Student: The target is a serine/threonine protein kinase from the PVC group.

Target sequence: MEATRKEVLRFDDLTPYLLLKNGNYLYKVPFRGGWAVLKVYYGSRGLLETWSKSLGNVLFEGQTSYLPKTRRRMERECLALWARHGFRTMRVYDDVEVEAPPSQCPPGGYLLLEYVEAPTLEQYLRDPERPQEEKLSVYERWVAEWSRRHAVAEREREPRLMHENGDAGHVFILEDGGFLWFDFEMVYRSRSKVREYLGHEIIQYLWHLLRNTPPELHEPLLEATVRAYSDRERLAFAPRVFLDPPRLLMRVARGIDARRKRGRKPTSKYNVARRLRAKLEAAGP

Starting minibinder: SEKLVIEDKEMDNLEDAMEEFFDYIDDGMSDEERDRLVDSLSGYVAVDFPEVNGWVLVPKEYAEKVAKLSPDDAIKVSLKFLIKAANEVVAQ

The two are predicted to dock like this:
């Protein structure tokens, strides 16, 4: 028996609710006497560029494609998967159908998500009004949860328990002191390469942290990472992803280096990897 | 795994054909089959289209012909080769 009819949420124009446009459109919309996030997946690039990025992702990075429908499907699967493993994520309102102009919100091209009013980890660490000791205490609790997620991912051989584009701005710090993870668009898929993906995610998160926090926090954050990350061997593996490249990264690196050399400083993630390895060596066993 | 079939008239909606192909790689192939697919492409080269910031992957002997195509036609040709390669892998 069908359980219930879906609630319909209607808009004549989503423009007034635009929160962010960055690869997707995010709208903060009125919902059930409060707010929700309407995330619309769209193609911001020309078709050949989308093809190229998708080929790179699928064939060489062990990731899903860049196509909007794929990004929506993968995010929905990750939100459910992470929740099943005990990691807090945004609620998806599956019992709601959104009707809006198709040019703004194509049918089947969106998710309606919980609106979370909380600081991100990035915002917390950047806040000049917070003492460094408080920031590092919160950071260490996050590193402990981060390490626990990696332990689950390895035990389950689950590549989807990764943030492909690790970013401290994609983690909320909740009032109860817990963390909520969000923004899952391109997803790793190879069950045989979970350790490589973990290494990549570790360096990616540290890279974003060091670029987006005050310089005086950088050494303390690296030291706190080494202190609070529960598995020294797993953490020590991460620099190897960039310093002793695995087979997958070698295949992709050649193609990507040829196309990107003028747009990027090639050593920034290598520098993070070298700094982490140095901290691990200085800390000893 | 089952073969992927995308008919010529489905290629007229290129974005949909691309989605079907990538969904097949994502959901229709094992990790081992995907690794074999990548290995089977050793004779392929990238053909750049710098003005649209993209490239396609085709067998080396088709690179000159494909470089003369429109970006959309280049995708279409590349997609047909890649479907054939994927189908050869799953037939093993």
């Amino acid at each position: 028996m069908e359980a219930t009819r879906k609630e319909v949420l209607r808009f004549d124009d989503l423009t007034p609710y635009l929160l962010l446009k960055n690869g997707n459109y995010l709208y903060k919309v009125p919902f059930r006497g409060g707010w929700a996030v309407l995330k619309v997946y769209y193609g911001s690039r020309g078709l050949l560029e989308t093809w190229s990025k998708s080929l790179g992702n699928v064939l060489f990075e062990g990731q899903t494609s860049y196509l909007p429908k794929t990004r929506r499907r993968m995010e929905r699967e990750c939100l459910a998967l992470w929740a099943r493993h005990g990691f807090r994520t945004m609620r998806v309102y599956d019992d709601v159908e959104v009707e809006a102009p198709p040019s703004q919100c194509p049918p089947g091209g969106y998710l309606l998500l919980e609106y979370v009013e909380a600081p991100t980890l990035e915002q917390y660490l950047r806040d000049p009004e917070r003492p460094q000791e408080e920031k590092l205490s919160v950071y260490e609790r996050w590193v402990a949860e981060w390490s626990r997620r990696h332990a689950v991912a390895e035990r389950e051989r689950e590549p989807r328990l990764m943030h492909e584009n690790g970013d401290a701005g994609h983690v909320f710090i909740l009032e109860d002191g817990g963390f909520l993870w969000f923004d899952f668009e391109m997803v790793y898929r190879s069950r045989s390469k979970v350790r490589e993906y973990l290494g990549h995610e570790i360096i990616q998160y540290l890279w974003h942290l060091l670029r987006n926090t005050p310089p005086e926090l950088h050494e303390p954050l690296l030291e706190a990472t080494v202190r609070a990350y529960s598995d020294r061997e797993r953490l020590a593996f991460a620099p190897r992803v960039f310093l002793d490249p695995p087979r997958l990264l070698m295949r992709v690196a050649r193609g990507i280096d040829a196309r990107r050399k003028r747009g990027r400083k090639p050593t920034s993630k290598y520098n993070v990897a070298r700094r982490l390895r140095a901290k691990l060596e200085a800390a000893g066993p | 795994s089952e073969k992927l079939v995308i008919e010529d008239k489905e290629m007229d909606n290129l974005e949909d054909a691309m989605e079907e192909f990538f969904d097949y790689i994502d959901d229709g192939m094992s990790d081992e089959e995907r690794d074999r697919l990548v290995d089977s492409l050793s004779g392929y080269v990238a053909v750049d289209f710098p003005e649209v910031n993209g490239w396609v992957l085709v067998p080396k002997e088709y690179a000159e012909k494909v470089a003369k195509l429109s970006p959309d036609d280049a995708i279409k040709v590349s997609l047909k080769f890649l479907i054939k390669a994927a189908n050869e892998v799953v037939a093993q």

Tutor: Every structure here is computed, and every gain, loss or neutral effect is an estimate rather than a measurement.

Student: What does the binder mutation D31R do?

Tutor: D31, in the binder's third helix, rests against target S190 and hydrogen-bonds to the backbone of R191. With arginine, predicted affinity is far lower, so the starting design remains our reference, the best so far. R31 only grazes target S192, and binder D35 loses its salt bridge to target K193. A long, positive side chain probably fits poorly beside this already positive loop.

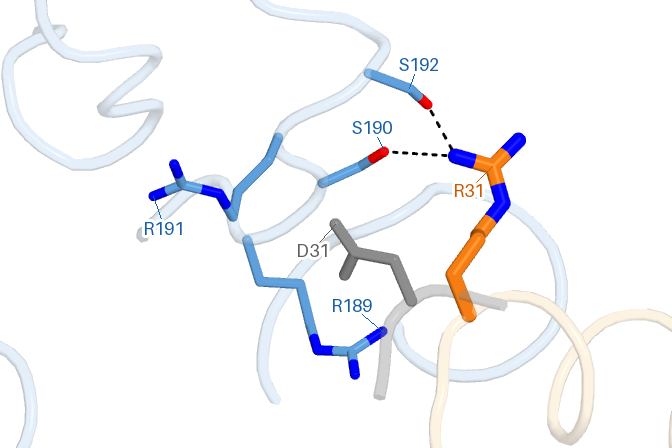
D31R beside target R189, S190, R191 and S192, with the old side chain gray, the new one orange and target residues blue. Here and below, any dashes link polar atoms that lie close in one sampled model; the text follows the consensus of the predictions, so the two can differ.

Student: And D26N, in the second helix?

Tutor: D26 lies against target T64 and forms a salt bridge with R189. This design is expected to be a stronger binder and becomes the reference, so N26 carries forward. Asparagine still touches both residues, but trades the salt bridge for a hydrogen bond to the backbone of target Q63. Its amide can donate a hydrogen bond, which a charged aspartate cannot, and that may explain the gain.

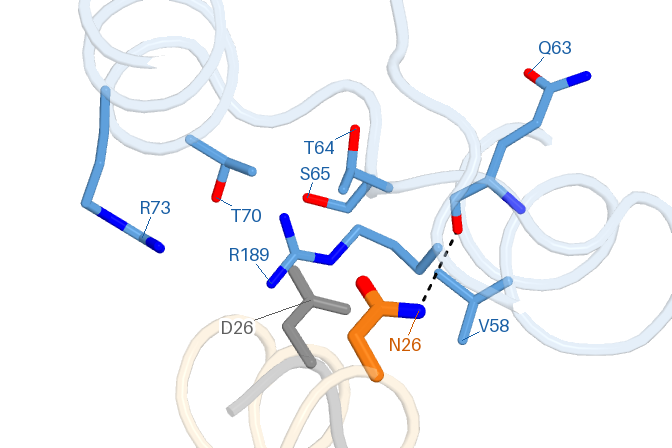
D26N with target residues including Q63, T64 and R189.

Student: What about D16E, in the same helix?

Tutor: D16 makes a salt bridge with target K69. The mutation is predicted to be neutral, and the reference stays. E16 makes the same bridge, suggesting that the flexible lysine accommodates an acid of either length.

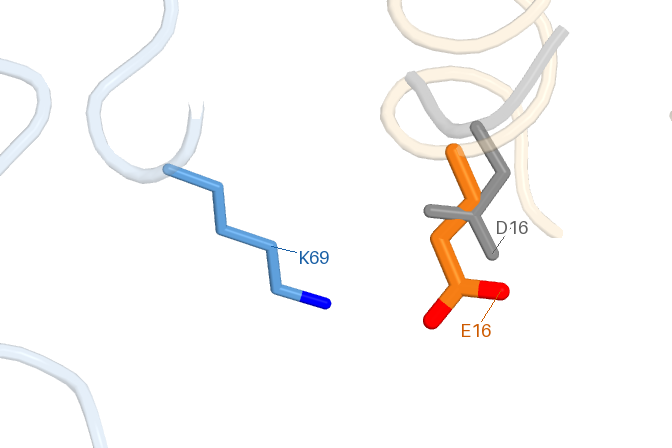
D16E beside target K69.

Student: How do F22L and A46W fare together?

Tutor: F22, in the second helix, nestles among target W51, S54, L55, V58, S65 and L67. A46, in the first strand, has no lasting target contact. The pair is disfavored by the calculation and is dropped. L22 keeps those neighbors except L67, while W46 reaches target F60 and G255. Leucine may fill the site less completely, but this design alone cannot separate the two mutations.

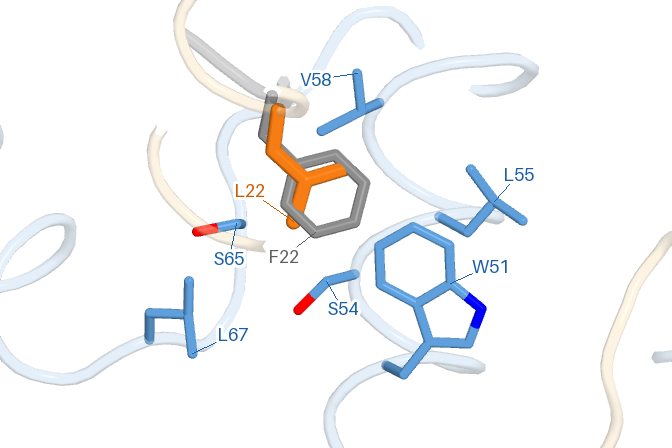
F22L among target W51, S54, L55, V58, S65 and L67.

Student: What happens with D31S?

Tutor: In the current reference, D31 hydrogen-bonds to target S190 and S192 and to the backbone of R191 and S192. Predicted affinity is about the same with serine, so D31 stays. S31 retains only hydrogen bonding to S192. The negative charge therefore seems dispensable, and arginine's trouble was more likely its bulk or positive charge.

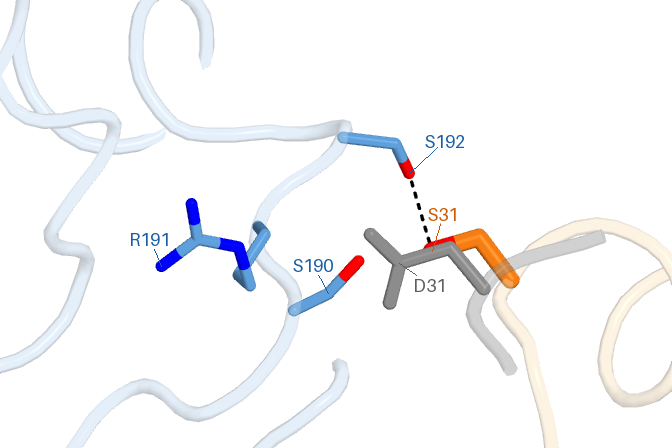
D31S beside target S190, R191 and S192.

Student: Suppose we combine A46Y and S78I.

Tutor: A46 has no regular partner on the target, and S78, in the fifth helix, just brushes target W51. The calculation favors this design no more than the reference, nor less, and neither mutation is kept. Y46 finds no stable contact. I78 settles against W51, while binder L57 loses target L55 and binder L37 gains target L59. These shifts may simply balance out.

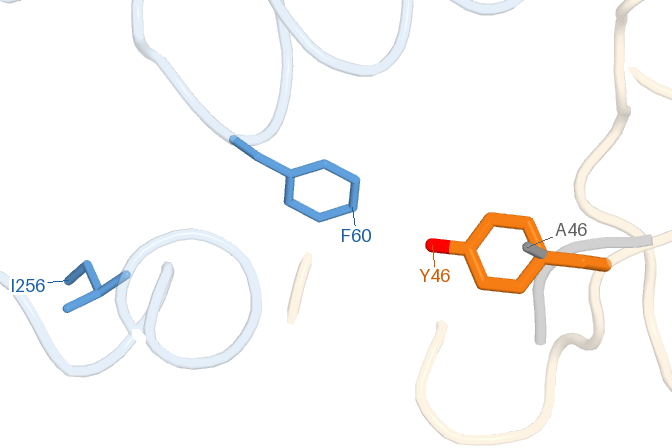
A46Y with target F60 and I256.

Student: And S78A alone?

Tutor: That removes the hydroxyl from the serine at the edge of target W51. It is predicted to be neutral, leaving the reference in place. Alanine touches W51 just as lightly, so the hydroxyl apparently contributes little.

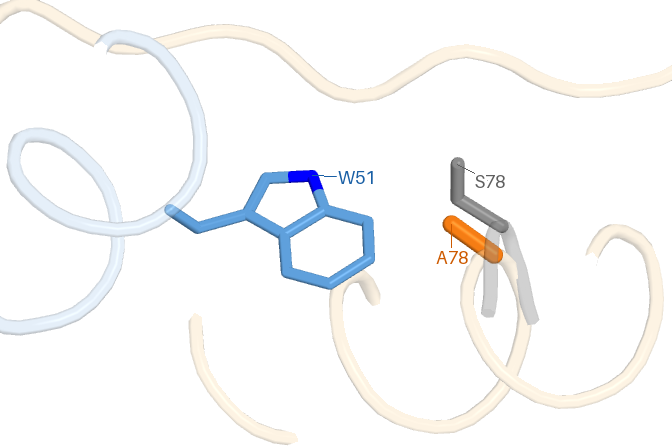
S78A beside target W51.

Student: What does F22D do?

Tutor: It replaces the ring lying among target W51, L55, V58 and their neighbors with a short acid. The design is expected to be a much weaker binder and is discarded. No reliable bound arrangement emerges, so there are no new contacts to describe. Burying a charge in a largely hydrophobic site is costly, which is the likely cause, along with losing the ring.

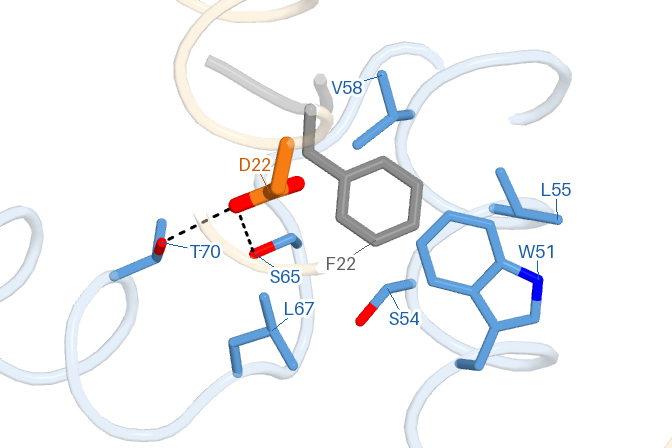
F22D with target residues including W51, L55, V58 and L67.

Student: How about F22L by itself?

Tutor: Here only the phenylalanine spanning target W51 to L67 changes. Predicted affinity is far lower, and F22 stays. Leucine again misses L67 while keeping the other neighbors. Being hydrophobic is apparently not enough, and the site seems to need the ring's size or shape. The loss was milder with A46W present, so that tryptophan may partly compensate, though it never appears alone.

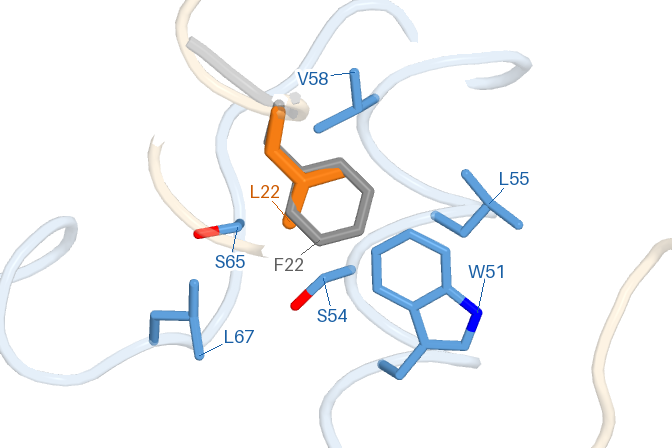
F22L alone, among target W51, S54, L55, V58, S65 and L67.

Student: What about D48N, in the first strand?

Tutor: Binder D48 pairs with target R259 in the starting design, but has no persistent contact in the current reference. The mutation is predicted to be neutral and is not adopted. N48 has no persistent contact either, suggesting that little depends on this charge.

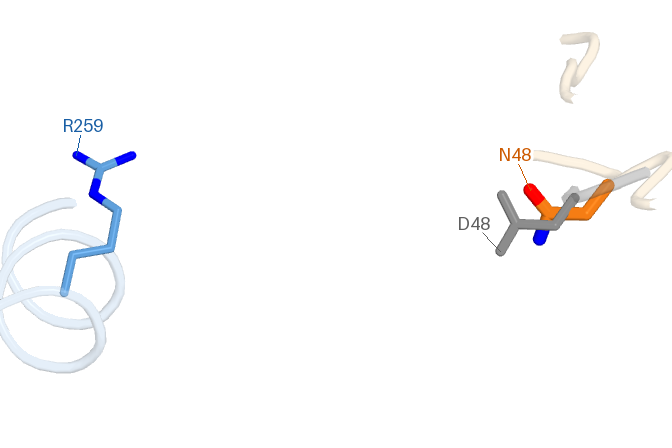
D48N with target R259.

Student: And I75E, in the fifth helix?

Tutor: I75 sits against target L47, L48 and W51. Glutamate is strongly disfavored by the calculation, so the reference holds. The binder shifts on the target, with E75 now touching V252 and forming a salt bridge with R259, while binder F49 leaves target L48 for A253. The hydrophobic patch probably cannot accommodate the charge, and the new contacts do not make up for the old arrangement.

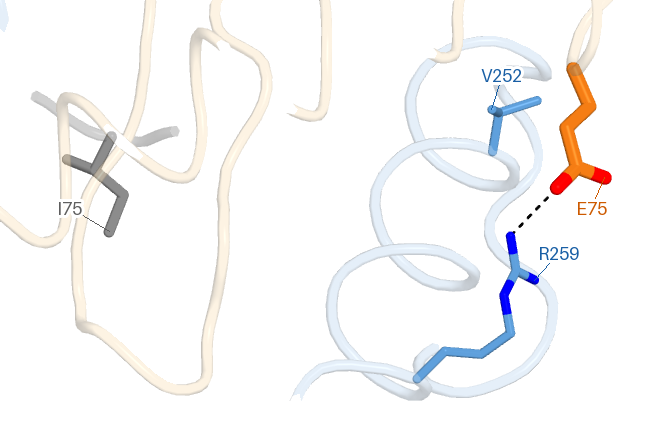
I75E with target V252 and R259, the old binder overlaid on the new pose.

Student: What if E15F is paired with I75H?

Tutor: E15, in the second helix, leans on target L47 and L67, and I75 covers L47, L48 and W51. This design is expected to be a far weaker binder and is set aside. Its placement on the target is too uncertain to read contacts from. A polar histidine may suit the patch poorly, much as glutamate seemed to, but E15F could also be responsible.

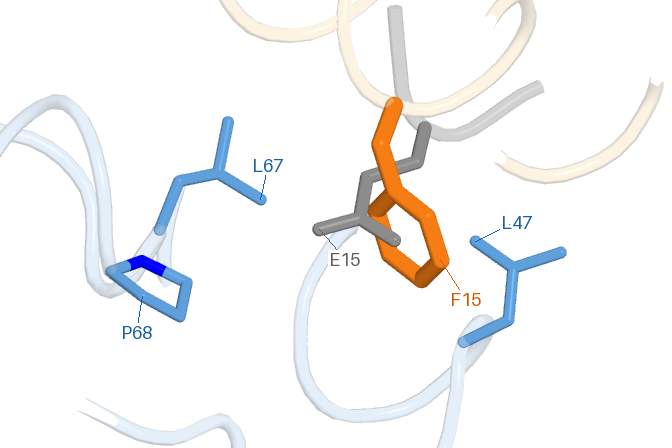
E15F with target L47, L67 and P68.

Student: How does E19I compare?

Tutor: E19, also in the second helix, lies along target L67 and K69 and makes a salt bridge with R73. Predicted affinity is essentially unchanged, and we keep E19. Isoleucine loses the bridge but still touches L67 and K69. Perhaps the bridge is worth little, or nonpolar contact replaces its contribution.

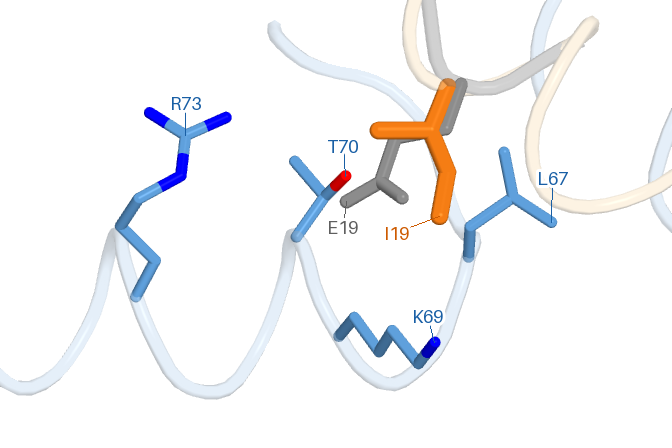
E19I beside target L67, K69, T70 and R73.

Student: What about F22L together with W55Y?

Tutor: F22 fills the site bordered by target W51 and L67, while binder W55, in the second strand, rests on target S52 and L55. The combination is predicted to be strongly deleterious and is dropped. L22 once more misses L67. Y55 hydrogen-bonds with the backbone of S52 but loses contact with L55. Since F22L alone gives a large predicted loss, we can say only that tyrosine does not rescue it.

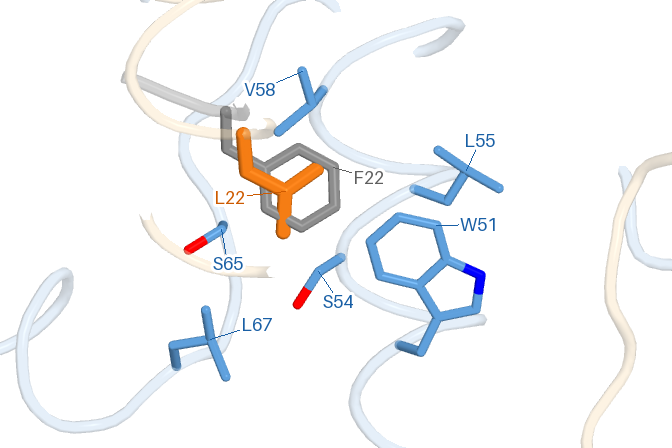
F22L from the design with W55Y, among target W51, S54, L55, V58, S65 and L67.

Student: And G28N with Y62K?

Tutor: G28 is in the second helix and Y62 in the fourth, and neither stays in contact with the target. The pair is predicted to be beneficial, and this design becomes the reference. Neither new side chain makes a lasting target contact. Elsewhere, binder D23 gains a hydrogen bond to target T70, D27 a salt bridge to R73, and L37 a contact with L59, while N26 loses T64. The L37 and N26 changes also occur in neutral designs. A subtle adjustment of the second helix might help, but the contacts give no direct explanation, and neither mutation can take the credit alone.

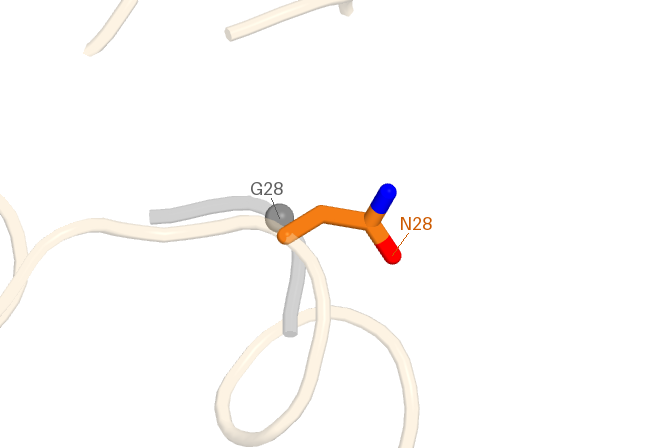
G28N, with no target residue close enough to be drawn.

Student: What does V38I do?

Tutor: V38, in the third helix, touches target L59 and F60. The design is expected to be neither a stronger nor a weaker binder, so V38 stays. Isoleucine keeps F60 but loses L59, suggesting that the extra carbon is tolerated without improving the fit.

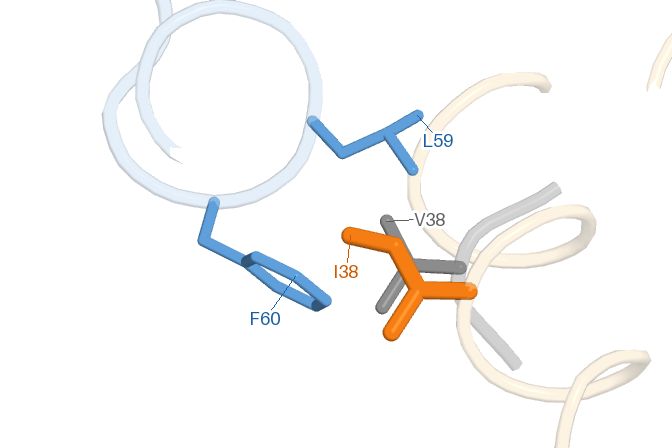
V38I beside target L59 and F60.

Student: Which design comes out best overall?

Tutor: The one carrying D26N, G28N and Y62K. Its predicted affinity is far higher than that of the starting design, and its interface is modelled with confidence.

Final sequence: SEKLVIEDKEMDNLEDAMEEFFDYINDNMSDEERDRLVDSLSGYVAVDFPEVNGWVLVPKEKAEKVAKLSPDDAIKVSLKFLIKAANEVVAQ

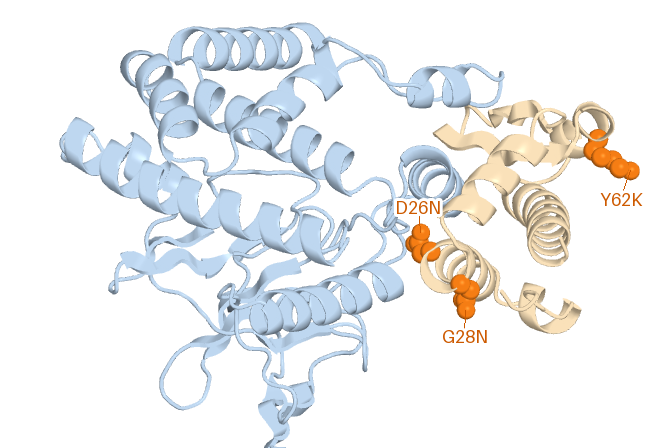
The final complex, with the target pale blue, the binder pale orange and side chains that differ from the start shown as orange spheres.

Student: So what does this target want from a binder?

Tutor: The predictions favor hydrophobic cover for the target helix bearing L47, L48, W51 and L55. On the binder, that means phenylalanine at 22, reaching across to target L67, and a nonpolar side chain such as isoleucine at 75. Binder M18, F21, L79 and L82 also surround target W51, though their individual importance is untested.

At the polar edge, the calculation prefers asparagine to aspartate at binder position 26, near the backbone of target Q63, and accepts aspartate or serine at 31. Binder D23 and D27 meet the positive charge of target R73. The predictions also favor N28 and K62 as a pair, for reasons that remain unclear, while binder positions 16, 19, 38, 48 and 78 tolerate the substitutions tried without gain.

What the predictions disfavor is an acid at 22 or 75, shrinking F22 to leucine, and arginine at 31 beside the target's positive loop.